A binder for this site on a putative pterin-4-alpha-carbinolamine dehydratase from Actinomycetes has to accommodate contrasting kinds of chemistry. A helix and a neighbouring strand present hydrophobic side chains, which are favourable to bury, among carboxylates and backbone groups, which are costly to remove from water unless they find polar partners. All structures and effects described here come from computation, and none is an experimental measurement.

The target sequence is: MSEKLTDQQVLDAGLTGWATHDDALHVRFDTGDFAKALALVDAIGAVAEELNHHPDLELGWGRVEVHLTSHDVGGITGRDLTLARRIDELATEAGVRASP

The starting minibinder, of 93 residues, is: SREALERAVREAAAEQEPRVREALGGLPLAPRIFRASARGNTIYATVTSVPGQNEAFRIALRAFLREFYRFFKRLEREQGGLLDRTVRIALAN

A model of the two together, with the target as the first chain:
Amino acid sequence: MSEKLTDQQVLDAGLTGWATHDDALHVRFDTGDFAKALALVDAIGAVAEELNHHPDLELGWGRVEVHLTSHDVGGITGRDLTLARRIDELATEAGVRASP
Amino acid sequence: SREALERAVREAAAEQEPRVREALGGLPLAPRIFRASARGNTIYATVTSVPGQNEAFRIALRAFLREFYRFFKRLEREQGGLLDRTVRIALAN
Repeated sequence: MSEKLTDQQVLDAGLTGWATHDDALHVRFDTGDFAKALALVDAIGAVAEELNHHPDLELGWGRVEVHLTSHDVGGITGRDLTLARRIDELATEAGVRASP
Repeated sequence: SREALERAVREAAAEQEPRVREALGGLPLAPRIFRASARGNTIYATVTSVPGQNEAFRIALRAFLREFYRFFKRLEREQGGLLDRTVRIALAN
């Protein structure tokens, strides 16, 4: 259904803090403590179910990393952009910033 | 010691599947929805979204996060420190 986006289309989406490589979007959030990391992952899970589009996540001590791609097309689609924006909203609500 | 840490990680991963399955209430798809394994000092957990089973996905994720929190608190008591990385989570359709 969704088409693979070009690099320019992804860039035009204005996802500050997200990196694009290996046909996927990547972000790291330094949450500062474990409780915030757990809460962020739980919230991301809820949004992923709402959108029926799911990320790969890495959870460490005070850290959440997110990797988004659409395996059906082997690249980034509008679904990844939509999920990334929702994740940015969740991070903002939690007072967490993406680290470079 | 490293050996003690890696043993604790393996034991935690082995405990997480039955605990998450218990939280799912014996749902027949529980083994498909959640898996956990260990390698070195890292727990690899997969929480799978199954069509028509959105509530099970949420229950499994929360149950895993609860068990992961308990594991961290136990390690703080036993190892006197924090792990570098202890879990990778794949949320899948």

The binder lays its second helix against the target's helix and its third strand alongside the target's strand. Each trial alters the template, meaning the best design so far, and is compared with it.

Trial 1 makes the changes I89Q/A92L, and predicted affinity falls sharply. In the template, binder I89 forms a backbone hydrogen bond with target L57 and rests against L59, while binder A92 only grazes target H54. The variant cannot be placed reliably, so its contacts are unknown. A polar amide probably suits the surface of L59 poorly, although the larger leucine may share the blame. Neither change is kept.

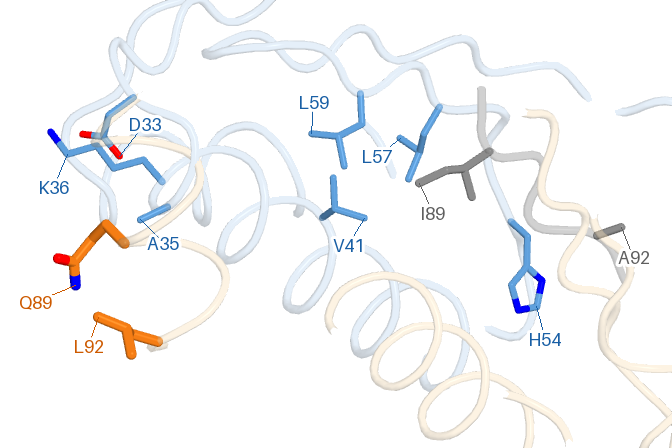
I89Q/A92L is laid onto the template's pose near target H54, L57 and L59, with old side chains in gray, new ones in orange and target residues in blue. Each close-up shows one of several predicted models, with close polar atoms joined by dashes; a bond that most other predictions lack is treated as absent in the text.

In trial 2, S49N/L82E is predicted to bind more weakly and is set aside. Both positions lie in binder loops: S49 hydrogen-bonds to target E49 and touches H54, whereas L82 has no consistent target partner. No dependable pose emerges for the variant. Asparagine may be too long to reproduce the serine's hydrogen bond, but its effect cannot be separated from that of the new charge.

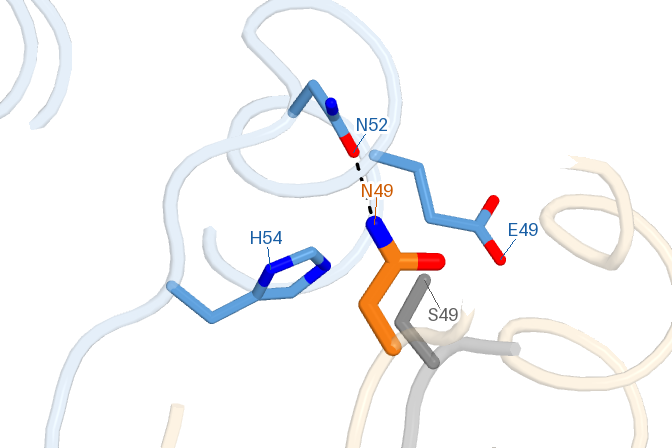
S49N is shown beside target E49, N52 and H54.

Predicted affinity falls with L65I/R88V in trial 3, so the template stands. On the binder's helix, L65 nestles against target L38, V41 and D42, and on its strand R88 forms a salt bridge with target E58. The new arrangement is uncertain. Valine cannot form that bridge, and isoleucine, which branches close to the backbone, may fit the helix less well than leucine; either could account for the loss.

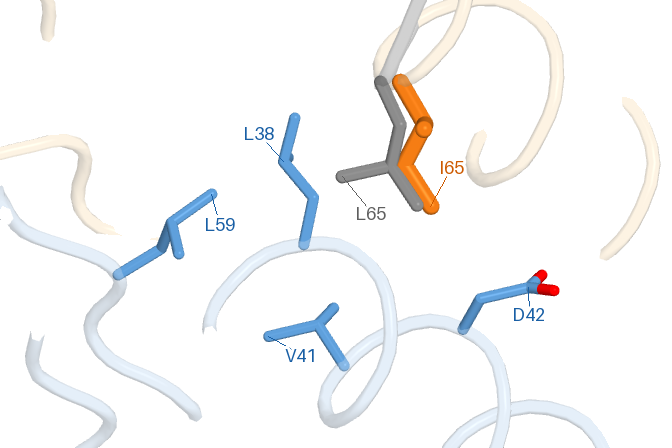
L65I appears among target L38, V41, D42 and L59.

Trial 4 introduces N93S at the binder's C terminus, and the variant is predicted to bind more weakly. The asparagine lies against target H54. A shorter serine might fail to reach the ring, though there is no trustworthy model of the complex to confirm this. N93 stays.

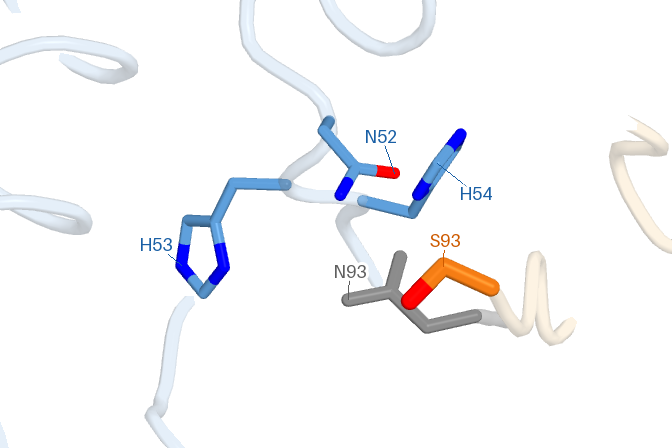
N93S is drawn with target N52, H53 and H54.

With L82I, in trial 5, predicted affinity falls and the leucine is retained. This binder loop residue has no persistent contact with the target in the template, and the variant's placement is unresolved, so the contacts do not explain the result.

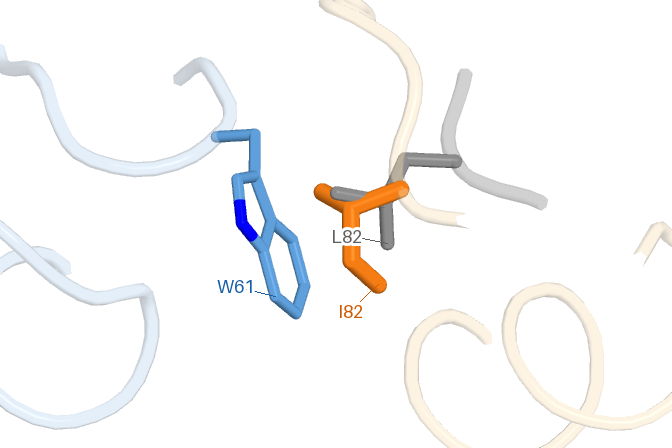
L82I is shown near target W61.

Trial 6 reverses a charge with R88E, and predicted affinity falls steeply. The binder's arginine pairs with target E58, so a glutamate would replace that attraction with neighbouring negative charges. Repulsion is a likely cause, although the variant yields no reliable structure. The change is discarded.

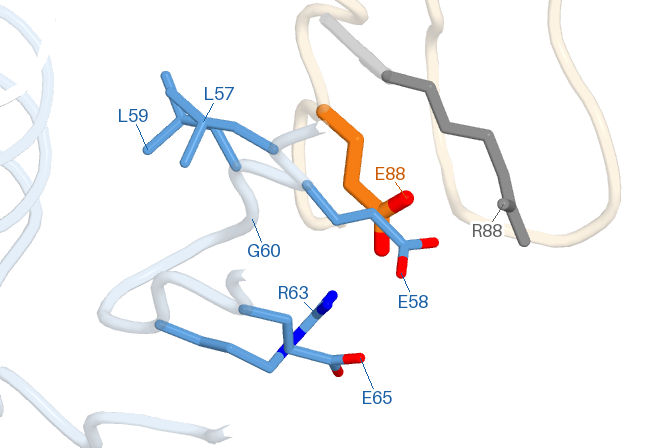
R88E is overlaid on the template's pose near target E58, R63 and E65.

The S49K/F68L variant of trial 7 is predicted to bind far more weakly and is dropped. It removes both the binder hydroxyl that bonds to target E49 and a ring on the binder's helix that meets target F34 and L59. Its own contacts cannot be assigned. Lysine may be too long for the serine's place despite its complementary charge, and leucine may cover less hydrophobic surface than phenylalanine.

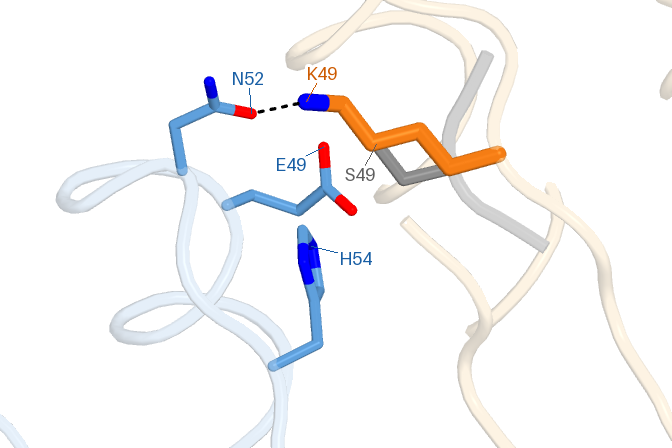
S49K is pictured with target E49, N52 and H54.

Trial 8 combines N54S/L83P, and predicted affinity rises greatly. On the binder's helix, N54 scarcely reaches target E49, whereas S54 hydrogen-bonds to it. In the binder's loop, L83 brushes target W61, and P83 has no steady partner. Elsewhere, binder T86 gains a hydrogen bond to target R63, and binder I89 loses its packing against target L59. The serine's bond may supply the benefit, or proline may stiffen the loop in a useful shape; the pair does not distinguish them. Both changes enter the template.

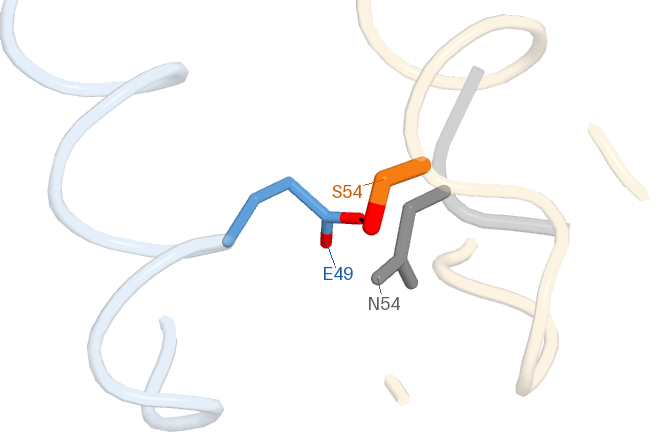
N54S is shown next to target E49.

In trial 9, L91Y is predicted to bind much more weakly than this new template. Binder L91 fits against target H54, P55 and L57, and its backbone hydrogen-bonds to P55. The tyrosine variant has no credible pose, but a larger, rigid ring with a polar tip plausibly crowds this spot and disturbs the pairing of the strands. Leucine remains.

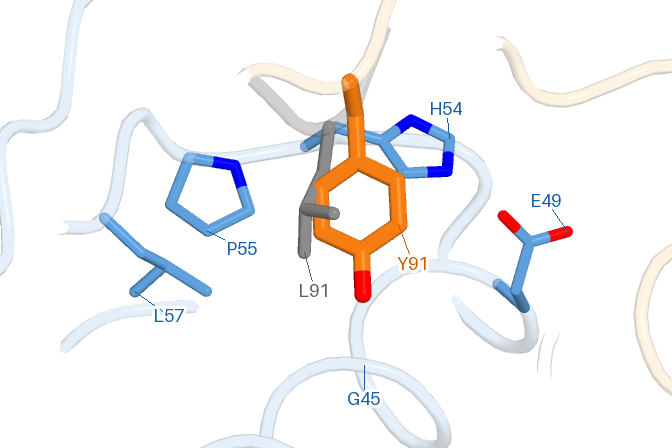
L91Y appears with target E49, H54, P55 and L57.

Trial 10 makes the change R85V, and the design is predicted to bind far more tightly. The arginine, in a binder loop, skims target L59, G60, W61 and R63; valine only skims G60, and the hydrogen bond from binder T86 to target R63 disappears. No new contact explains the gain. Removing a flexible, positive side chain from the vicinity of R63 may relieve repulsion, and valine may favour the extended backbone leading into the strand. V85 is carried forward.

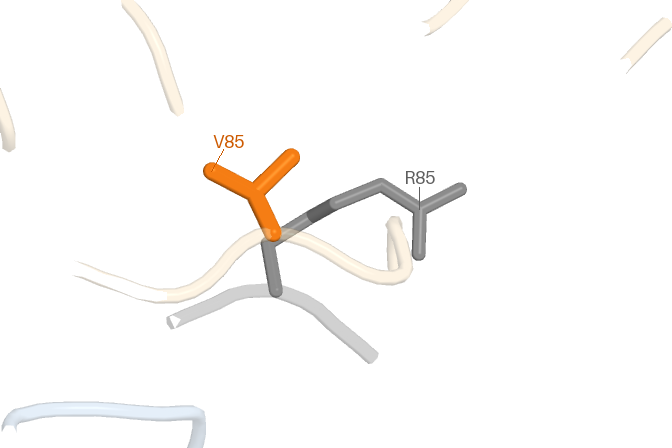
R85V is shown with no target residue close enough to be drawn.

Predicted affinity falls when trial 11 introduces F57L. On the binder's helix, phenylalanine spans target G45, E49 and H54, but leucine reaches only E49. Binder L61 gains contact with target V41, yet binder S49 parts from target H54 and binder S54 loses its bond to target E49. The broad ring, which is retained, seems both to cover the space over the glycine and to hold nearby polar contacts in position.

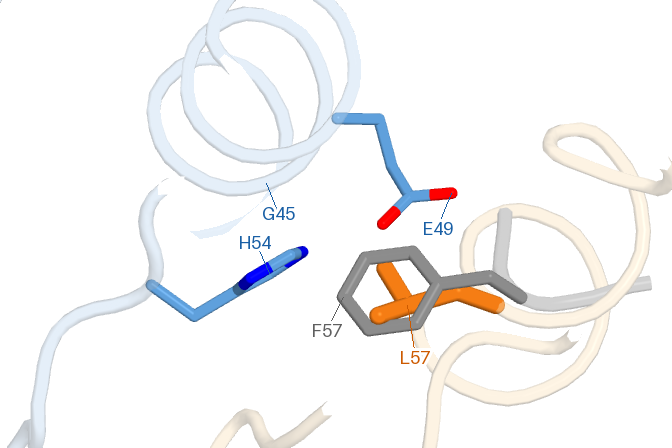
F57L is drawn against target G45, E49 and H54.

Trial 12, R58L, leaves predicted affinity essentially unchanged. The arginine on the binder's helix forms a salt bridge with target D42 and touches A46. Leucine keeps only the A46 contact, while binder S54 gains packing against target E49. The bridge thus appears dispensable, perhaps because binder R62 also pairs with D42. With no gain, the template keeps R58.

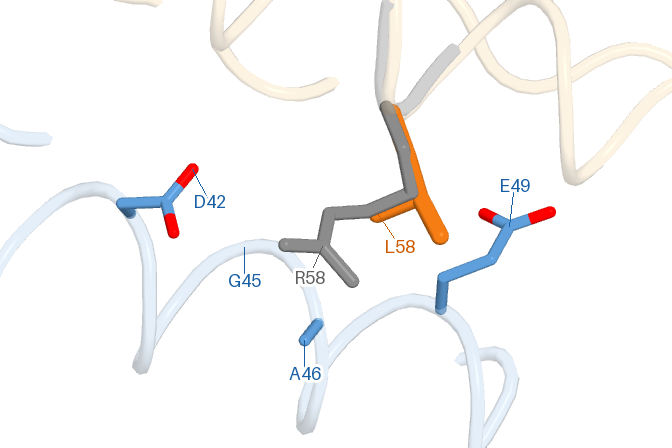
R58L is shown alongside target D42, G45, A46 and E49.

The S54Y variant in trial 13 is predicted to bind more weakly and is not adopted. The binder's hydrogen bond to target E49 gives way to a glancing contact, and binder S49 no longer rests on target H54. Since neither tyrosine nor the original asparagine makes this bond, the position probably needs a donor held close to the backbone.

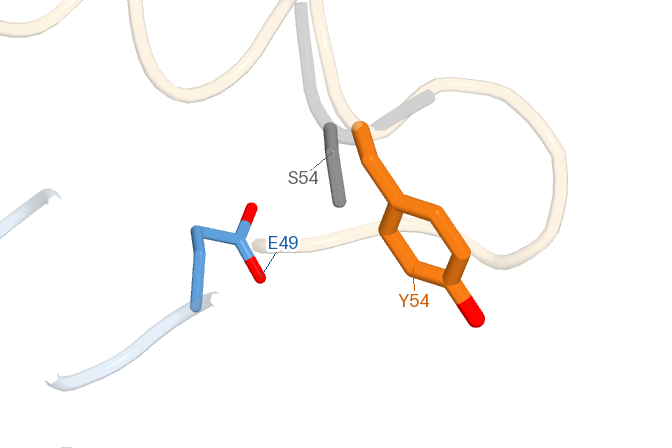
S54Y is pictured beside target E49.

Trial 14 pairs Y69W/R88M, and predicted affinity stays about level. Tryptophan on the binder's helix preserves the tyrosine's contacts with target F34 and L38 and adds A35. Methionine still lies along target E58 but cannot form the salt bridge. A gain may offset a loss, or both changes may be nearly neutral, so giving up the arginine is tolerable at least in this combination. Neither is carried forward.

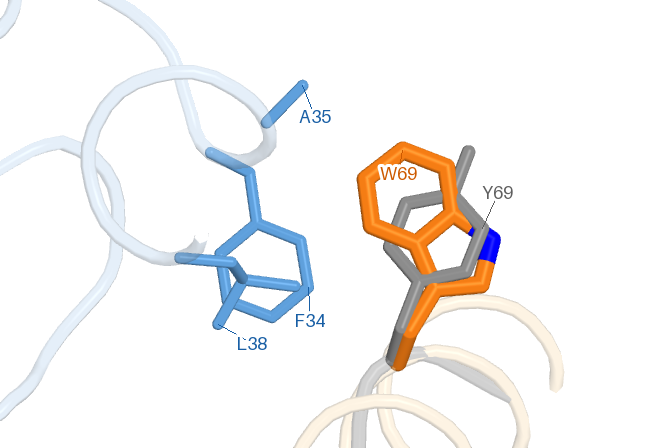
Y69W appears with target F34, A35 and L38.

In trial 15, A90R is predicted to bind about as tightly as the template, which remains in place. Both side chains make only marginal contact with target P55 and D56 from the binder's strand. Arginine forms no salt bridge with D56, suggesting that mere proximity to an acid brings little benefit.

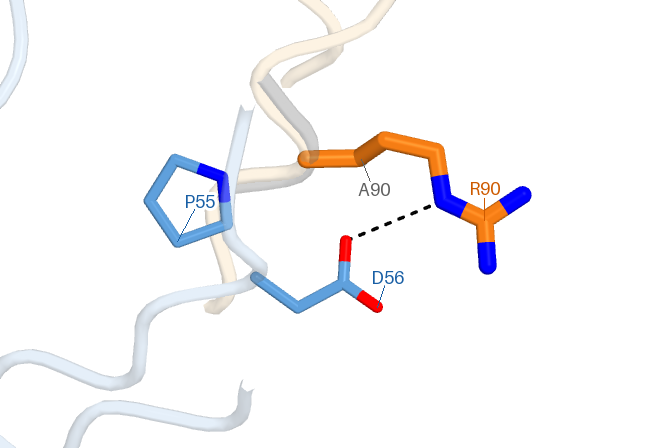
A90R is shown near target P55 and D56.

With L82M/T86Y in trial 16, predicted affinity falls, and both changes are rejected. Binder L82 leans on target W61 in the current template, and methionine does likewise. On the binder's strand, T86 contacts target E58, whereas tyrosine lies against G60 instead. Losing the threonine's contact may matter, but so may the leucine's exact shape, given the earlier result with L82I.

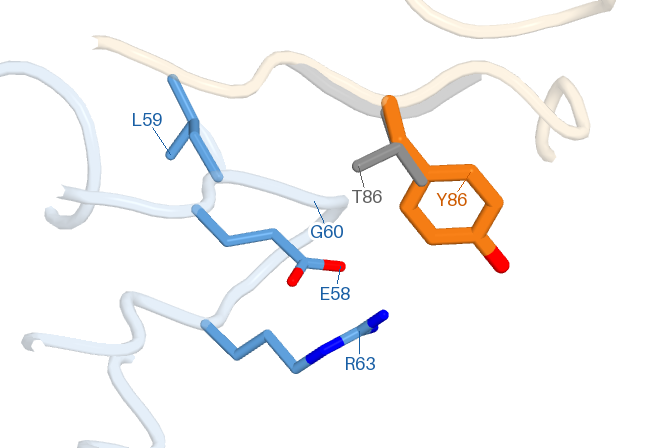
T86Y is drawn with target E58, L59, G60 and R63.

Trial 17 introduces S49R/V85L, which is predicted to bind far more weakly and is not kept. Binder R49 exchanges the serine's contacts for a salt bridge and packing with target E49 and a hydrogen bond to N52. Binder L85, like valine, hardly touches target G60, and binder T86 regains its bond to target R63. However, binder S54, F57 and N93 lose their respective interactions with target E49, G45 and H54. The bulky arginine probably disrupts more than its new bonds repay, although a cost from V85L cannot be excluded.

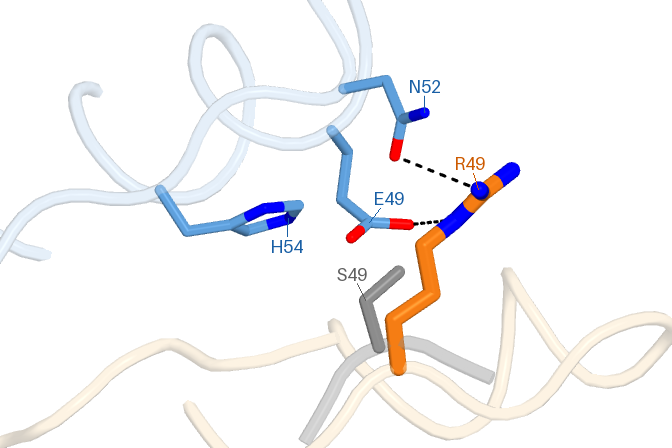
S49R is shown among target E49, N52 and H54.

The best design overall is that of trial 10, which carries N54S/L83P/R85V. Its interface is modelled with confidence, and it is predicted to bind far more tightly than the start.

Its sequence is: SREALERAVREAAAEQEPRVREALGGLPLAPRIFRASARGNTIYATVTSVPGQSEAFRIALRAFLREFYRFFKRLEREQGGLPDVTVRIALAN

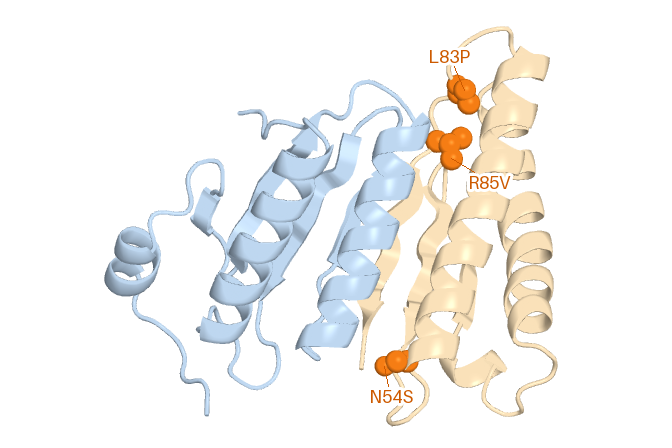
The whole final complex is shown with the target in pale blue, the binder in pale orange and the side chains that differ from the start as orange spheres.

For this target, the predictions favour a hydrophobic helix face beside a paired strand. Binder L65, F68, Y69 and F72 cover the patch formed by target F34, L38, V41, L59 and W61, while the backbones of binder V87, I89 and L91 bond to target L59, L57 and P55. Around target E49 and H54, the preferred binder residues are small hydrogen-bonding serines at 49 and 54, phenylalanine at 57, leucine at 91 and asparagine at 93. The binder loop before the strand fares best with leucine at 82 and valine at 85, together with proline at 83, whose contribution is not isolated.

Binder arginines at 58, 62 and 88 complement target D42 and E58, although R58 is replaceable by leucine, and R88 by methionine when Y69W accompanies it. The predictions argue against an acid at binder position 88, arginine at 85, tyrosine at 54 or 91 and loss of the ring at 57. On the less certain evidence of paired changes, they also disfavour a polar residue at 89 and longer side chains at 49, even one that adds a salt bridge.